The target is precorrin-2 dehydrogenase from Pseudomonadota, possibly just one domain of it.

Target sequence: MDHLPIFCQLRDRDCLIVGGGDVAERKARLLLEAGARLTVNALTFIPQFTVWANEGMLTLVEGPFDETLLDSCWLAIAGRSQPLTTIPSGDRSH

Starting minibinder: SPDDDFVRIFNFKVGEGKRVLVTVDLGELEVTIESNASPKTKVDASIDEDAIAHITVEDENGNVETVILDGDIITVQ

Computed backbone of the complex, before any changes:
């Protein structure tokens, strides 16, 4: 139903967002408020991401999604127009 | 709503060089588990019709972690 902004148990967990637009920004704000160690991967970023990165609040990785980014995170979230499922995290055997 | 915002991927480290990867598709209401862990590792993951996912992973030493995923709300127990 209606949810209060509550604590997520994400403190010091490594999280990845794939996307650099408005949707990704809202998710990044939630993850930062929850205390996550955040990396954001996108081809381009709206200005707020640059502000956060300059303040040392998160890490930006400019470029297309690379599945090796999953190896260093506990949680990965797609944030619009960069589907994680189109780049499977390992070649599937025949 | 047709954006790619529906996928969440959790990576649980369950032993030396071993992990359980749980992919939750909140749009298709599907859960996929990919694991290189030993049979002693236990994974229970499901998603209900309200798109709330429950993931429980027990590592080889009996340590249990539970994640409840409701959209952007993530609870870890």
């Amino acid at each position: 139903m209606d949810h209060l902004p509550i604590f997520c148990q994400l403190r010091d967990r490594d999280c990845l967002i794939v996307g650099g637009g408005d949707v990704a920004e809202r998710k990044a704000r939630l993850l930062l408020e929850a205390g996550a160690r955040l990396t954001v991967n996108a081809l381009t970023f709206i200005p707020q991401f640059t502000v956060w990165a300059n303040e040392g609040m998160l890490t930006l990785v400019e470029g297309p999604f690379d599945e090796t980014l999953l190896d260093s995170c506990w949680l990965a979230i797609a944030g619009r127009s960069q589907p994680l499922t189109t780049i499977p995290s390992g070649d599937r055997s025949h | 709503s047709p954006d790619d915002d529906f996928v969440r991927i959790f990576n649980f480290k369950v032993g030396e060089g071993k992990r359980v990867l749980v992919t939750v598709d909140l749009g298709e209401l599907e859960v996929t588990i990919e694991s290189n862990a030993s049979p002693k590792t236990k994974v229970d993951a499901s998603i209900d019709e309200d798109a709330i996912a429950h993931i429980t992973v027990e590592d080889e030493n009996g340590n249990v972690e539970t994640v409840i995923l409701d959209g952007d709300i993530i609870t870890v127990q």

All structures and binding outcomes here are computed, and none has been measured.

Problem: Binder Asp5, in a loop, grazes target Lys27, Ala78 and Arg80, while Phe10, in the binder's first strand, packs against target Trp74 and Leu75. Is predicted binding impaired by D5Q with F10P?

Solution: Yes, severely, and the starting design remains the baseline. No reliable bound arrangement emerges. Proline is the likelier culprit, since it removes an aromatic ring and suits strands poorly, but this step cannot separate the swaps.

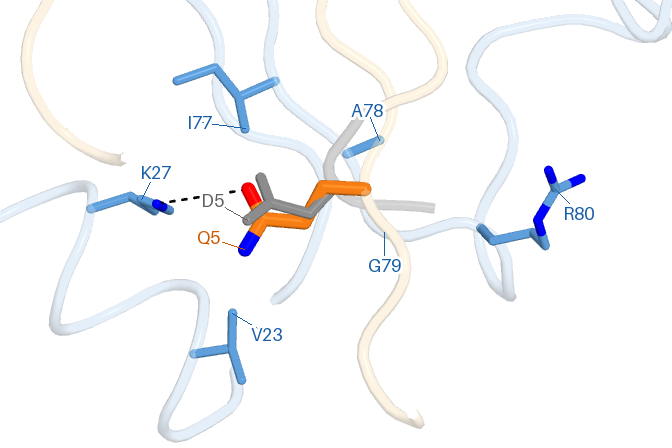
D5Q near target Lys27, Ala78 and Arg80, with the old side chain gray, the new one orange and target residues blue. In every panel, a dashed line is a polar contact in that particular model; the text follows the consensus of the predictions, so the two can differ.

Problem: Binder Asn11, in the first strand, hydrogen-bonds to the backbone of target Leu70 and Cys73, and both pairs backbones and packs with target Trp74. Val76, in the binder's seventh strand, rests against target Gln9 and Trp74. What is the predicted effect of N11L with V76Y on binding?

Solution: Negative, strongly so. Again the complex cannot be modelled with confidence. Leucine's side chain cannot hydrogen-bond and tyrosine may crowd Trp74, so either could be responsible.

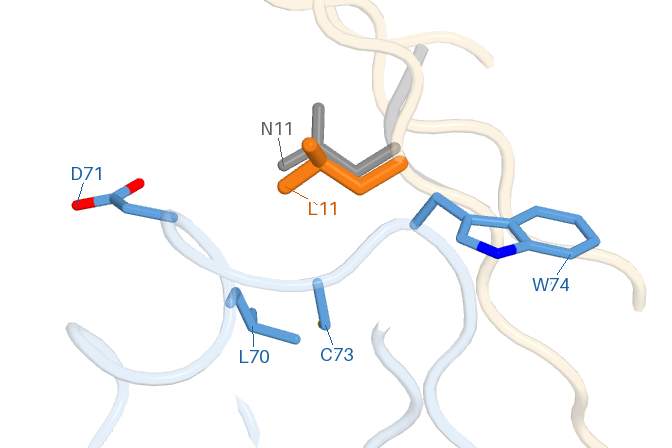
N11L beside target Leu70, Cys73 and Trp74.

Problem: Binder Arg8, in the first strand, packs against target Ile77 and lies near target Lys27, another positive charge. Where does R8Y stand against the baseline in predicted binding?

Solution: Far ahead, and it becomes the baseline. Tyr8 hydrogen-bonds to Lys27 and packs against target Leu75 and Ile77. The binder shifts, so that its Asp5 pairs backbones with target Arg80 and its Phe6 meets target Val23 and Ile77. Tyrosine probably succeeds by replacing repulsion with a hydrogen bond while covering a hydrophobic patch.

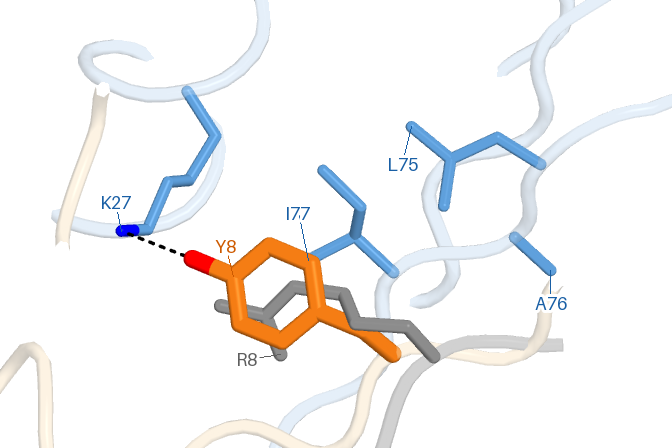
R8Y among target Lys27, Leu75 and Ile77.

Problem: Binder Asp72, in a loop, forms salt bridges with target Arg26 and Lys27 and leans on target Leu30. Does D72F impair predicted binding?

Solution: Yes, and the swap is dropped. Phe72 still packs against Leu30, but the salt bridges are gone. A hydrophobic ring apparently cannot make up for the lost charge pairing.

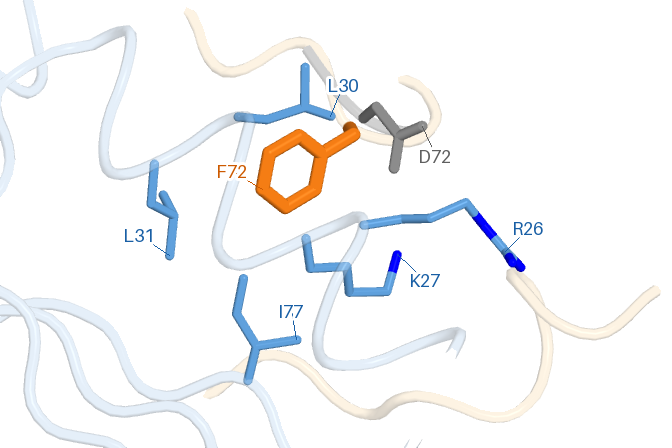
D72F near target Arg26, Lys27 and Leu30.

Problem: Binder Ile73, in the seventh strand, has no consistent contact with the target. What is the predicted effect of I73A on binding?

Solution: Neutral, so the baseline stays. Ala73 makes no lasting contact either, suggesting there is little here to lose.

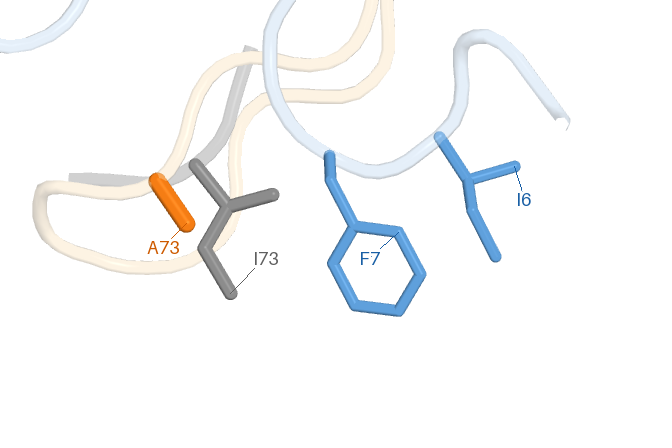
I73A with target Ile6 and Phe7.

Problem: Binder Asp5 now pairs backbones with target Arg80, while Ile74, in the binder's seventh strand, brushes target Ile6, Phe7, Leu10, Trp74 and Leu75. Where does D5W with I74V stand in predicted binding?

Solution: Behind the baseline. Trp5 loses the backbone bond and only skims target Ala78, Gly79 and Arg80. Val74 packs against target Trp74, but binder Phe6 loses its hold on target Ala78. Loosening at the start of the first strand may explain the decline, though neither swap is isolated.

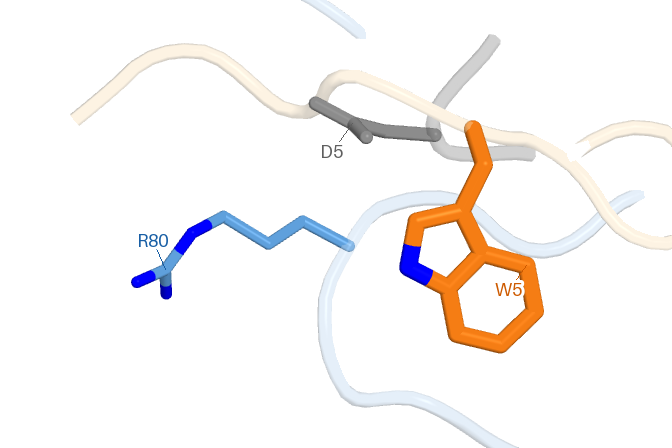
D5W beside target Arg80.

Problem: Binder Asn11 still bonds to the backbone of target Leu70 and Cys73 and lies against target Trp74. Is predicted binding impaired by N11Y alone?

Solution: Yes, greatly. Tyr11 keeps the backbone pairing and packing with Trp74 but loses the bonds to Leu70 and Cys73. Asparagine's small amide seems to fit this stretch of backbone as a ring cannot, which would also account for the earlier leucine result.

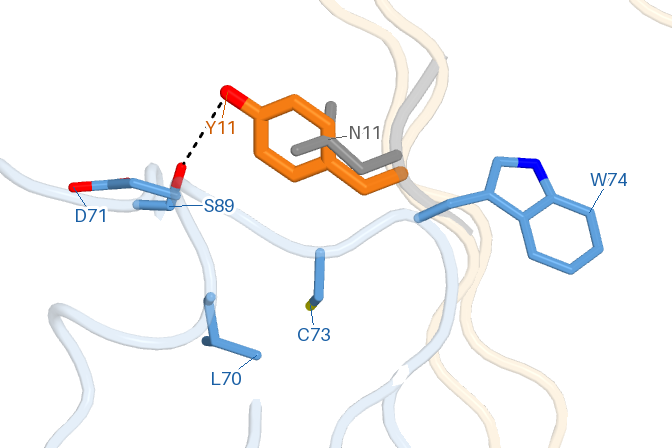
N11Y beside target Leu70, Cys73 and Trp74.

Problem: In the binder's third strand, Thr32 grazes target Pro88 and Glu34 has no regular partner. What do T32H and E34Q together do to predicted binding?

Solution: Very little, and neither is kept. His32 has no lasting contact and Gln34 merely brushes target Ile87. Both appear to sit at the fringe of the interface.

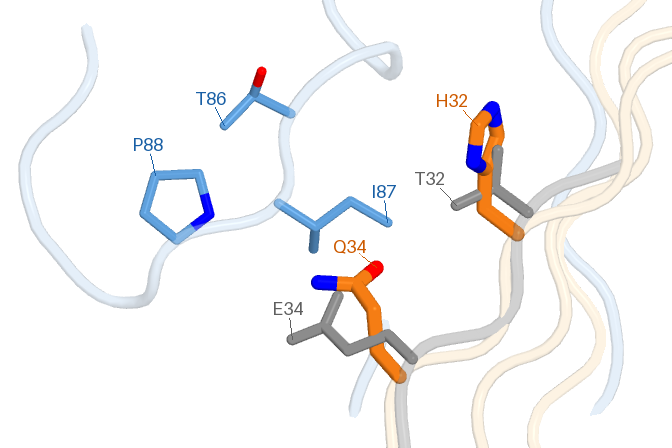
T32H and E34Q near target Thr86, Ile87 and Pro88.

Problem: In the binder's opening loop, Asp3 stays clear of the target and Asp4 lightly touches target Arg80. Where does D3S with D4G stand in predicted binding?

Solution: Level with the baseline, which stays. Neither new residue holds on to the target, so these two negative charges seem dispensable.

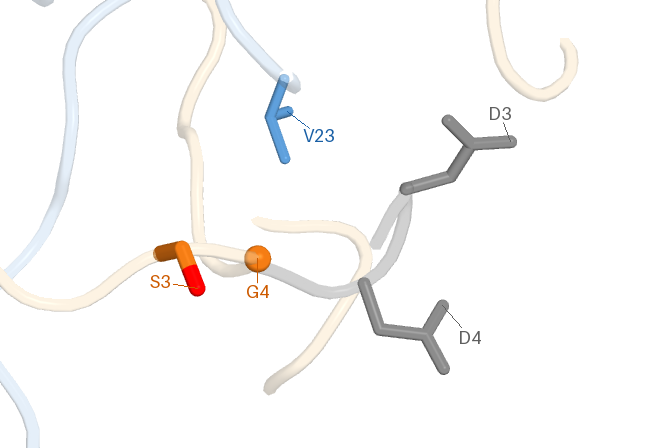
D3S and D4G with target Val23, the old binder laid onto the new pose.

Problem: Binder Asp4 still grazes target Arg80, and binder Ile73 has no steady partner. Does D4E with I73L impair predicted binding?

Solution: No, it is preserved, and the baseline is unchanged. Glu4 keeps the charge and the faint touch. Leu73 packs against target Phe7, evidently too little to make a difference.

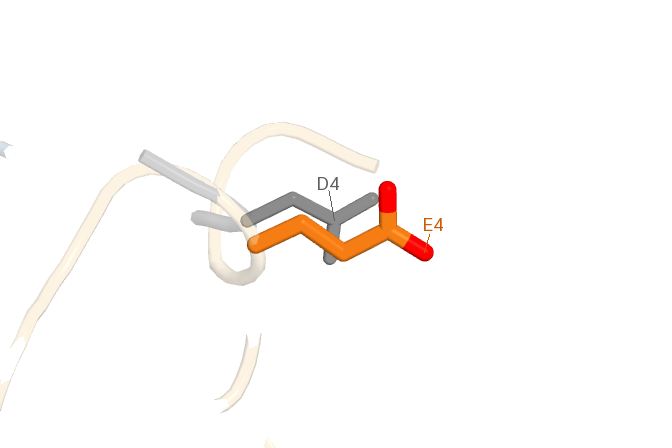
D4E, with no target residue close enough to be drawn.

Problem: Binder Asp72 pairs with target Arg26 and Lys27 and packs on target Leu30, while neighbouring Ile73 remains unengaged. What is the predicted effect of D72L with I73W on binding?

Solution: Negative. Leu72 forfeits the salt bridges and only skims Leu30, while Trp73 packs against target Phe7. The lost charge is the likely cause, as with D72F, although tryptophan may contribute.

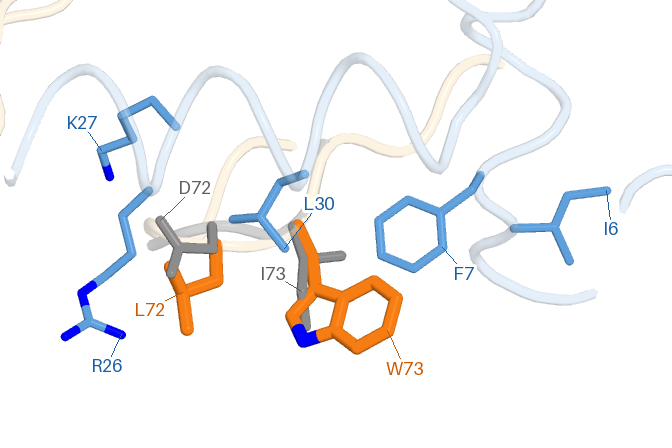
D72L and I73W near target Phe7, Arg26, Lys27 and Leu30.

Problem: Binder Thr32 has just its glancing contact with target Pro88. Where does T32D stand in predicted binding?

Solution: Level with the baseline, and it is not kept. Asp32 brushes target Gly90 and Asp91, probably too lightly for its charge to matter.

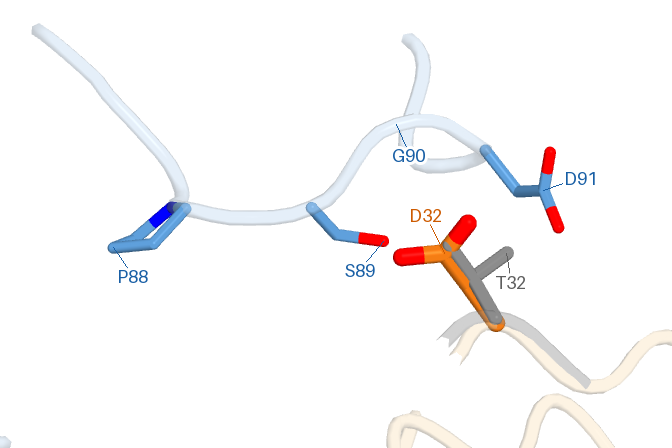
T32D near target Pro88, Gly90 and Asp91.

Problem: In the binder's first strand, Phe6 packs against target Val23, Lys27, Ile77, Ala78 and Gly79, and Lys13 grazes target Asp71. Is predicted binding impaired by F6V with K13R?

Solution: Not at all; it is enhanced, and both swaps join Tyr8 in the baseline. Val6 keeps Lys27, Ile77 and Ala78, Arg13 hydrogen-bonds to the backbone of Asp71, and binder Glu28 now rests against target Arg80. The new bond could help, as could valine's compact shape and preference for strands, but this step cannot divide the credit.

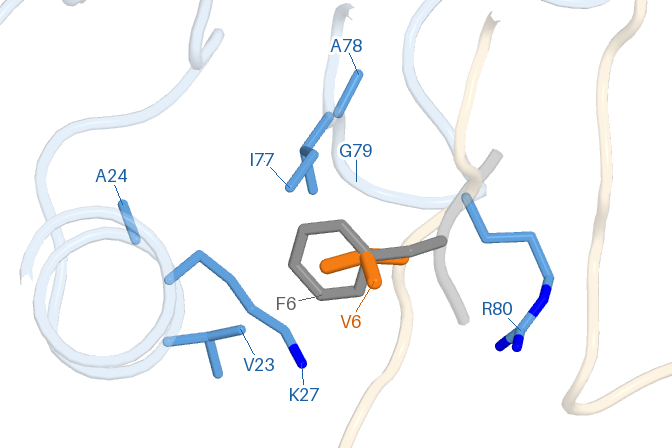
F6V among target Val23, Lys27, Ile77 and Ala78.

Problem: In this baseline, binder Thr32 grazes target Ile87 and binder Ile73 packs against target Ile6. What is the predicted effect of T32D with I73T on binding?

Solution: Neutral, and neither is adopted. Asp32 skims target Pro88, and Thr73 has only a faint touch on Ile6, suggesting that this packing adds little.

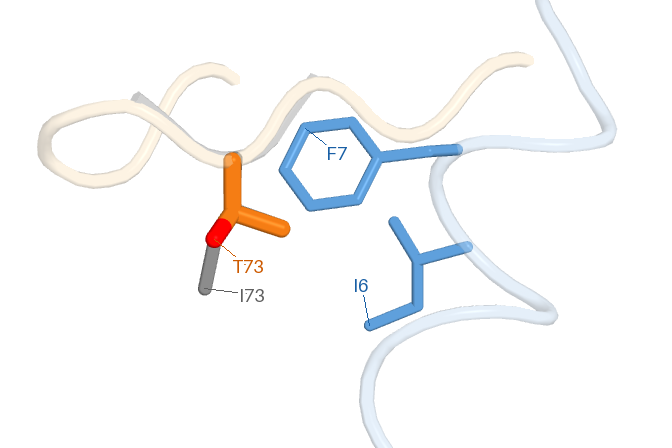
I73T beside target Ile6 and Phe7.

Problem: Binder Asp72 now forms a salt bridge with target Lys27 and packs against target Leu30, while binder Ile73 rests on target Ile6. Where does D72E with I73V stand in predicted binding?

Solution: Level with the baseline, which stays. Glu72 retains both the salt bridge and the packing, while Val73 slips out of contact. Set beside the phenylalanine and leucine variants, this suggests that negative charge matters more at position 72 than exact length.

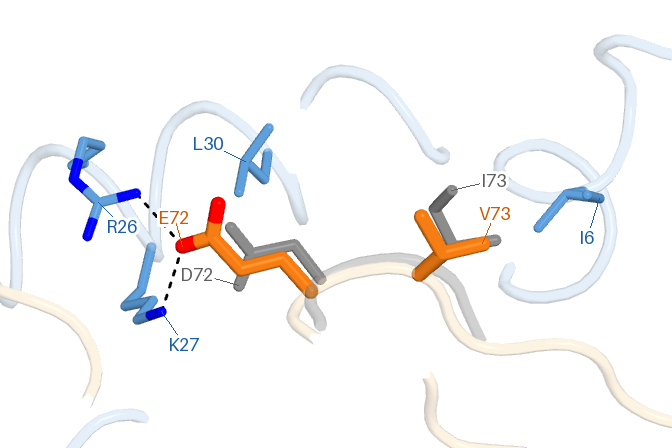
D72E and I73V near target Ile6, Arg26, Lys27 and Leu30.

Problem: Binder Arg13 hydrogen-bonds to the backbone of target Asp71. Does reverting it with R13K impair predicted binding?

Solution: No, it is preserved, though the baseline keeps arginine. Lys13 loses the bond and merely brushes target Asp71 and Ser72. That points to F6V as the main source of the earlier gain, perhaps because a smaller side chain lets the strand settle.

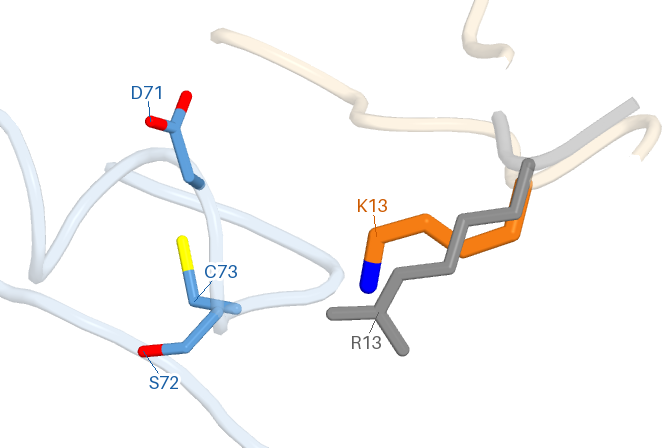
R13K beside target Asp71, Ser72 and Cys73.

Problem: Binder Ile33, in the third strand, grazes target Ser89 and Gly90. What does I33L do to predicted binding?

Solution: Essentially nothing, and isoleucine stays. Leu33 has no consistent contact, but the old ones were probably too faint to be missed.

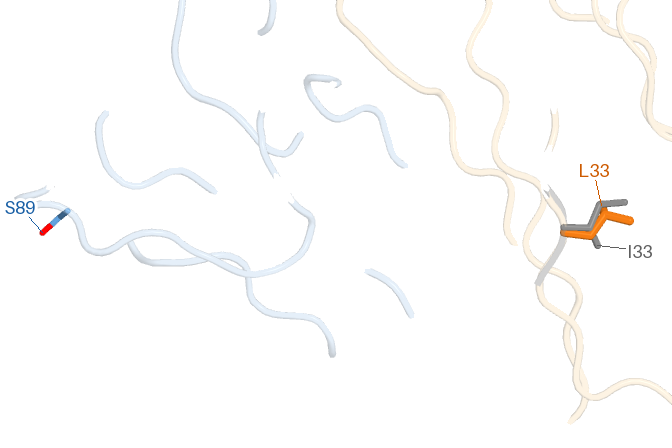
I33L near target Ser89.

Problem: Binder Thr23, in the second strand, has no steady target partner, and binder Glu34 brushes target Ser89. Where does T23D with E34D stand in predicted binding?

Solution: Far behind the baseline. Yet Asp23 gains a salt bridge with target Arg80, binder Asp5 now packs against that arginine, and Asp34 still brushes Ser89. These contacts do not explain the drop. Aspartate is a poor strand former and might weaken the binder's sheet, but that is conjecture.

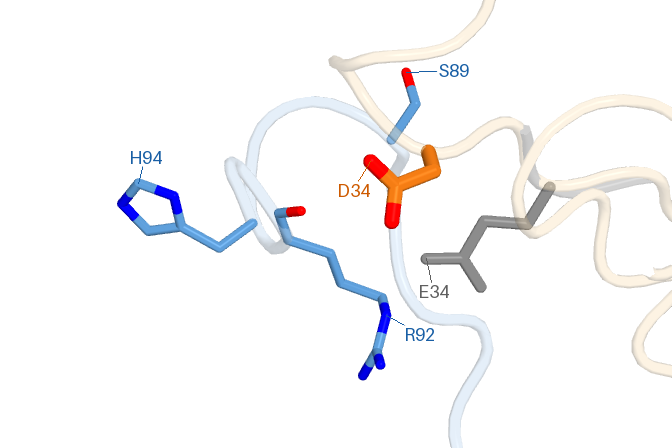
E34D near target Ser89, Arg92 and His94, the old binder laid onto the new pose.

The best design carries F6V, R8Y and K13R, and is predicted to bind far better than the starting one, with a confidently modelled interface.

Final sequence: SPDDDVVYIFNFRVGEGKRVLVTVDLGELEVTIESNASPKTKVDASIDEDAIAHITVEDENGNVETVILDGDIITVQ

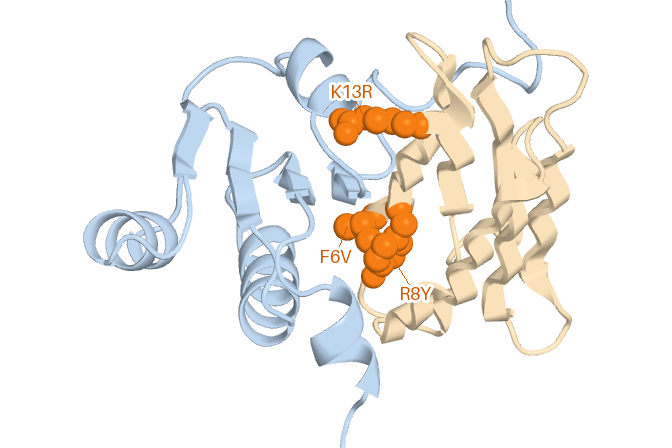
The final complex, with the target pale blue, the binder pale orange and side chains that differ from the start as orange spheres.

What does this target want? The predictions favor a binder strand running along target Trp74 to Ala78, with binder Val7, Ile9 and Asn11 pairing backbones with target Ala78, Ala76 and Trp74, respectively. On that strand they favor compact valine at position 6, tyrosine at 8 to bond with target Lys27 and cover Leu75 and Ile77, and asparagine at 11 to reach the target backbone at Cys73. Binder Ile9 and Phe10 supply hydrophobic packing, though neither is tested alone.

Around the strand, they favor aspartate or glutamate at binder position 72, facing target Lys27. Binder Asp5 and Asp25 form salt bridges with target Arg80, and binder Glu65 with target Arg13, but their separate worth is unknown. Binder position 13 accepts lysine or arginine, and positions 3, 4, 32, 33 and 73 tolerate a change.

The predictions argue against arginine at binder position 8, next to target Lys27, against trading away the amide at 11, and against hydrophobic residues at 72. They also disfavor the pairs D5Q with F10P, D5W with I74V, and T23D with E34D, the last a reminder that an extra salt bridge does not guarantee better predicted binding.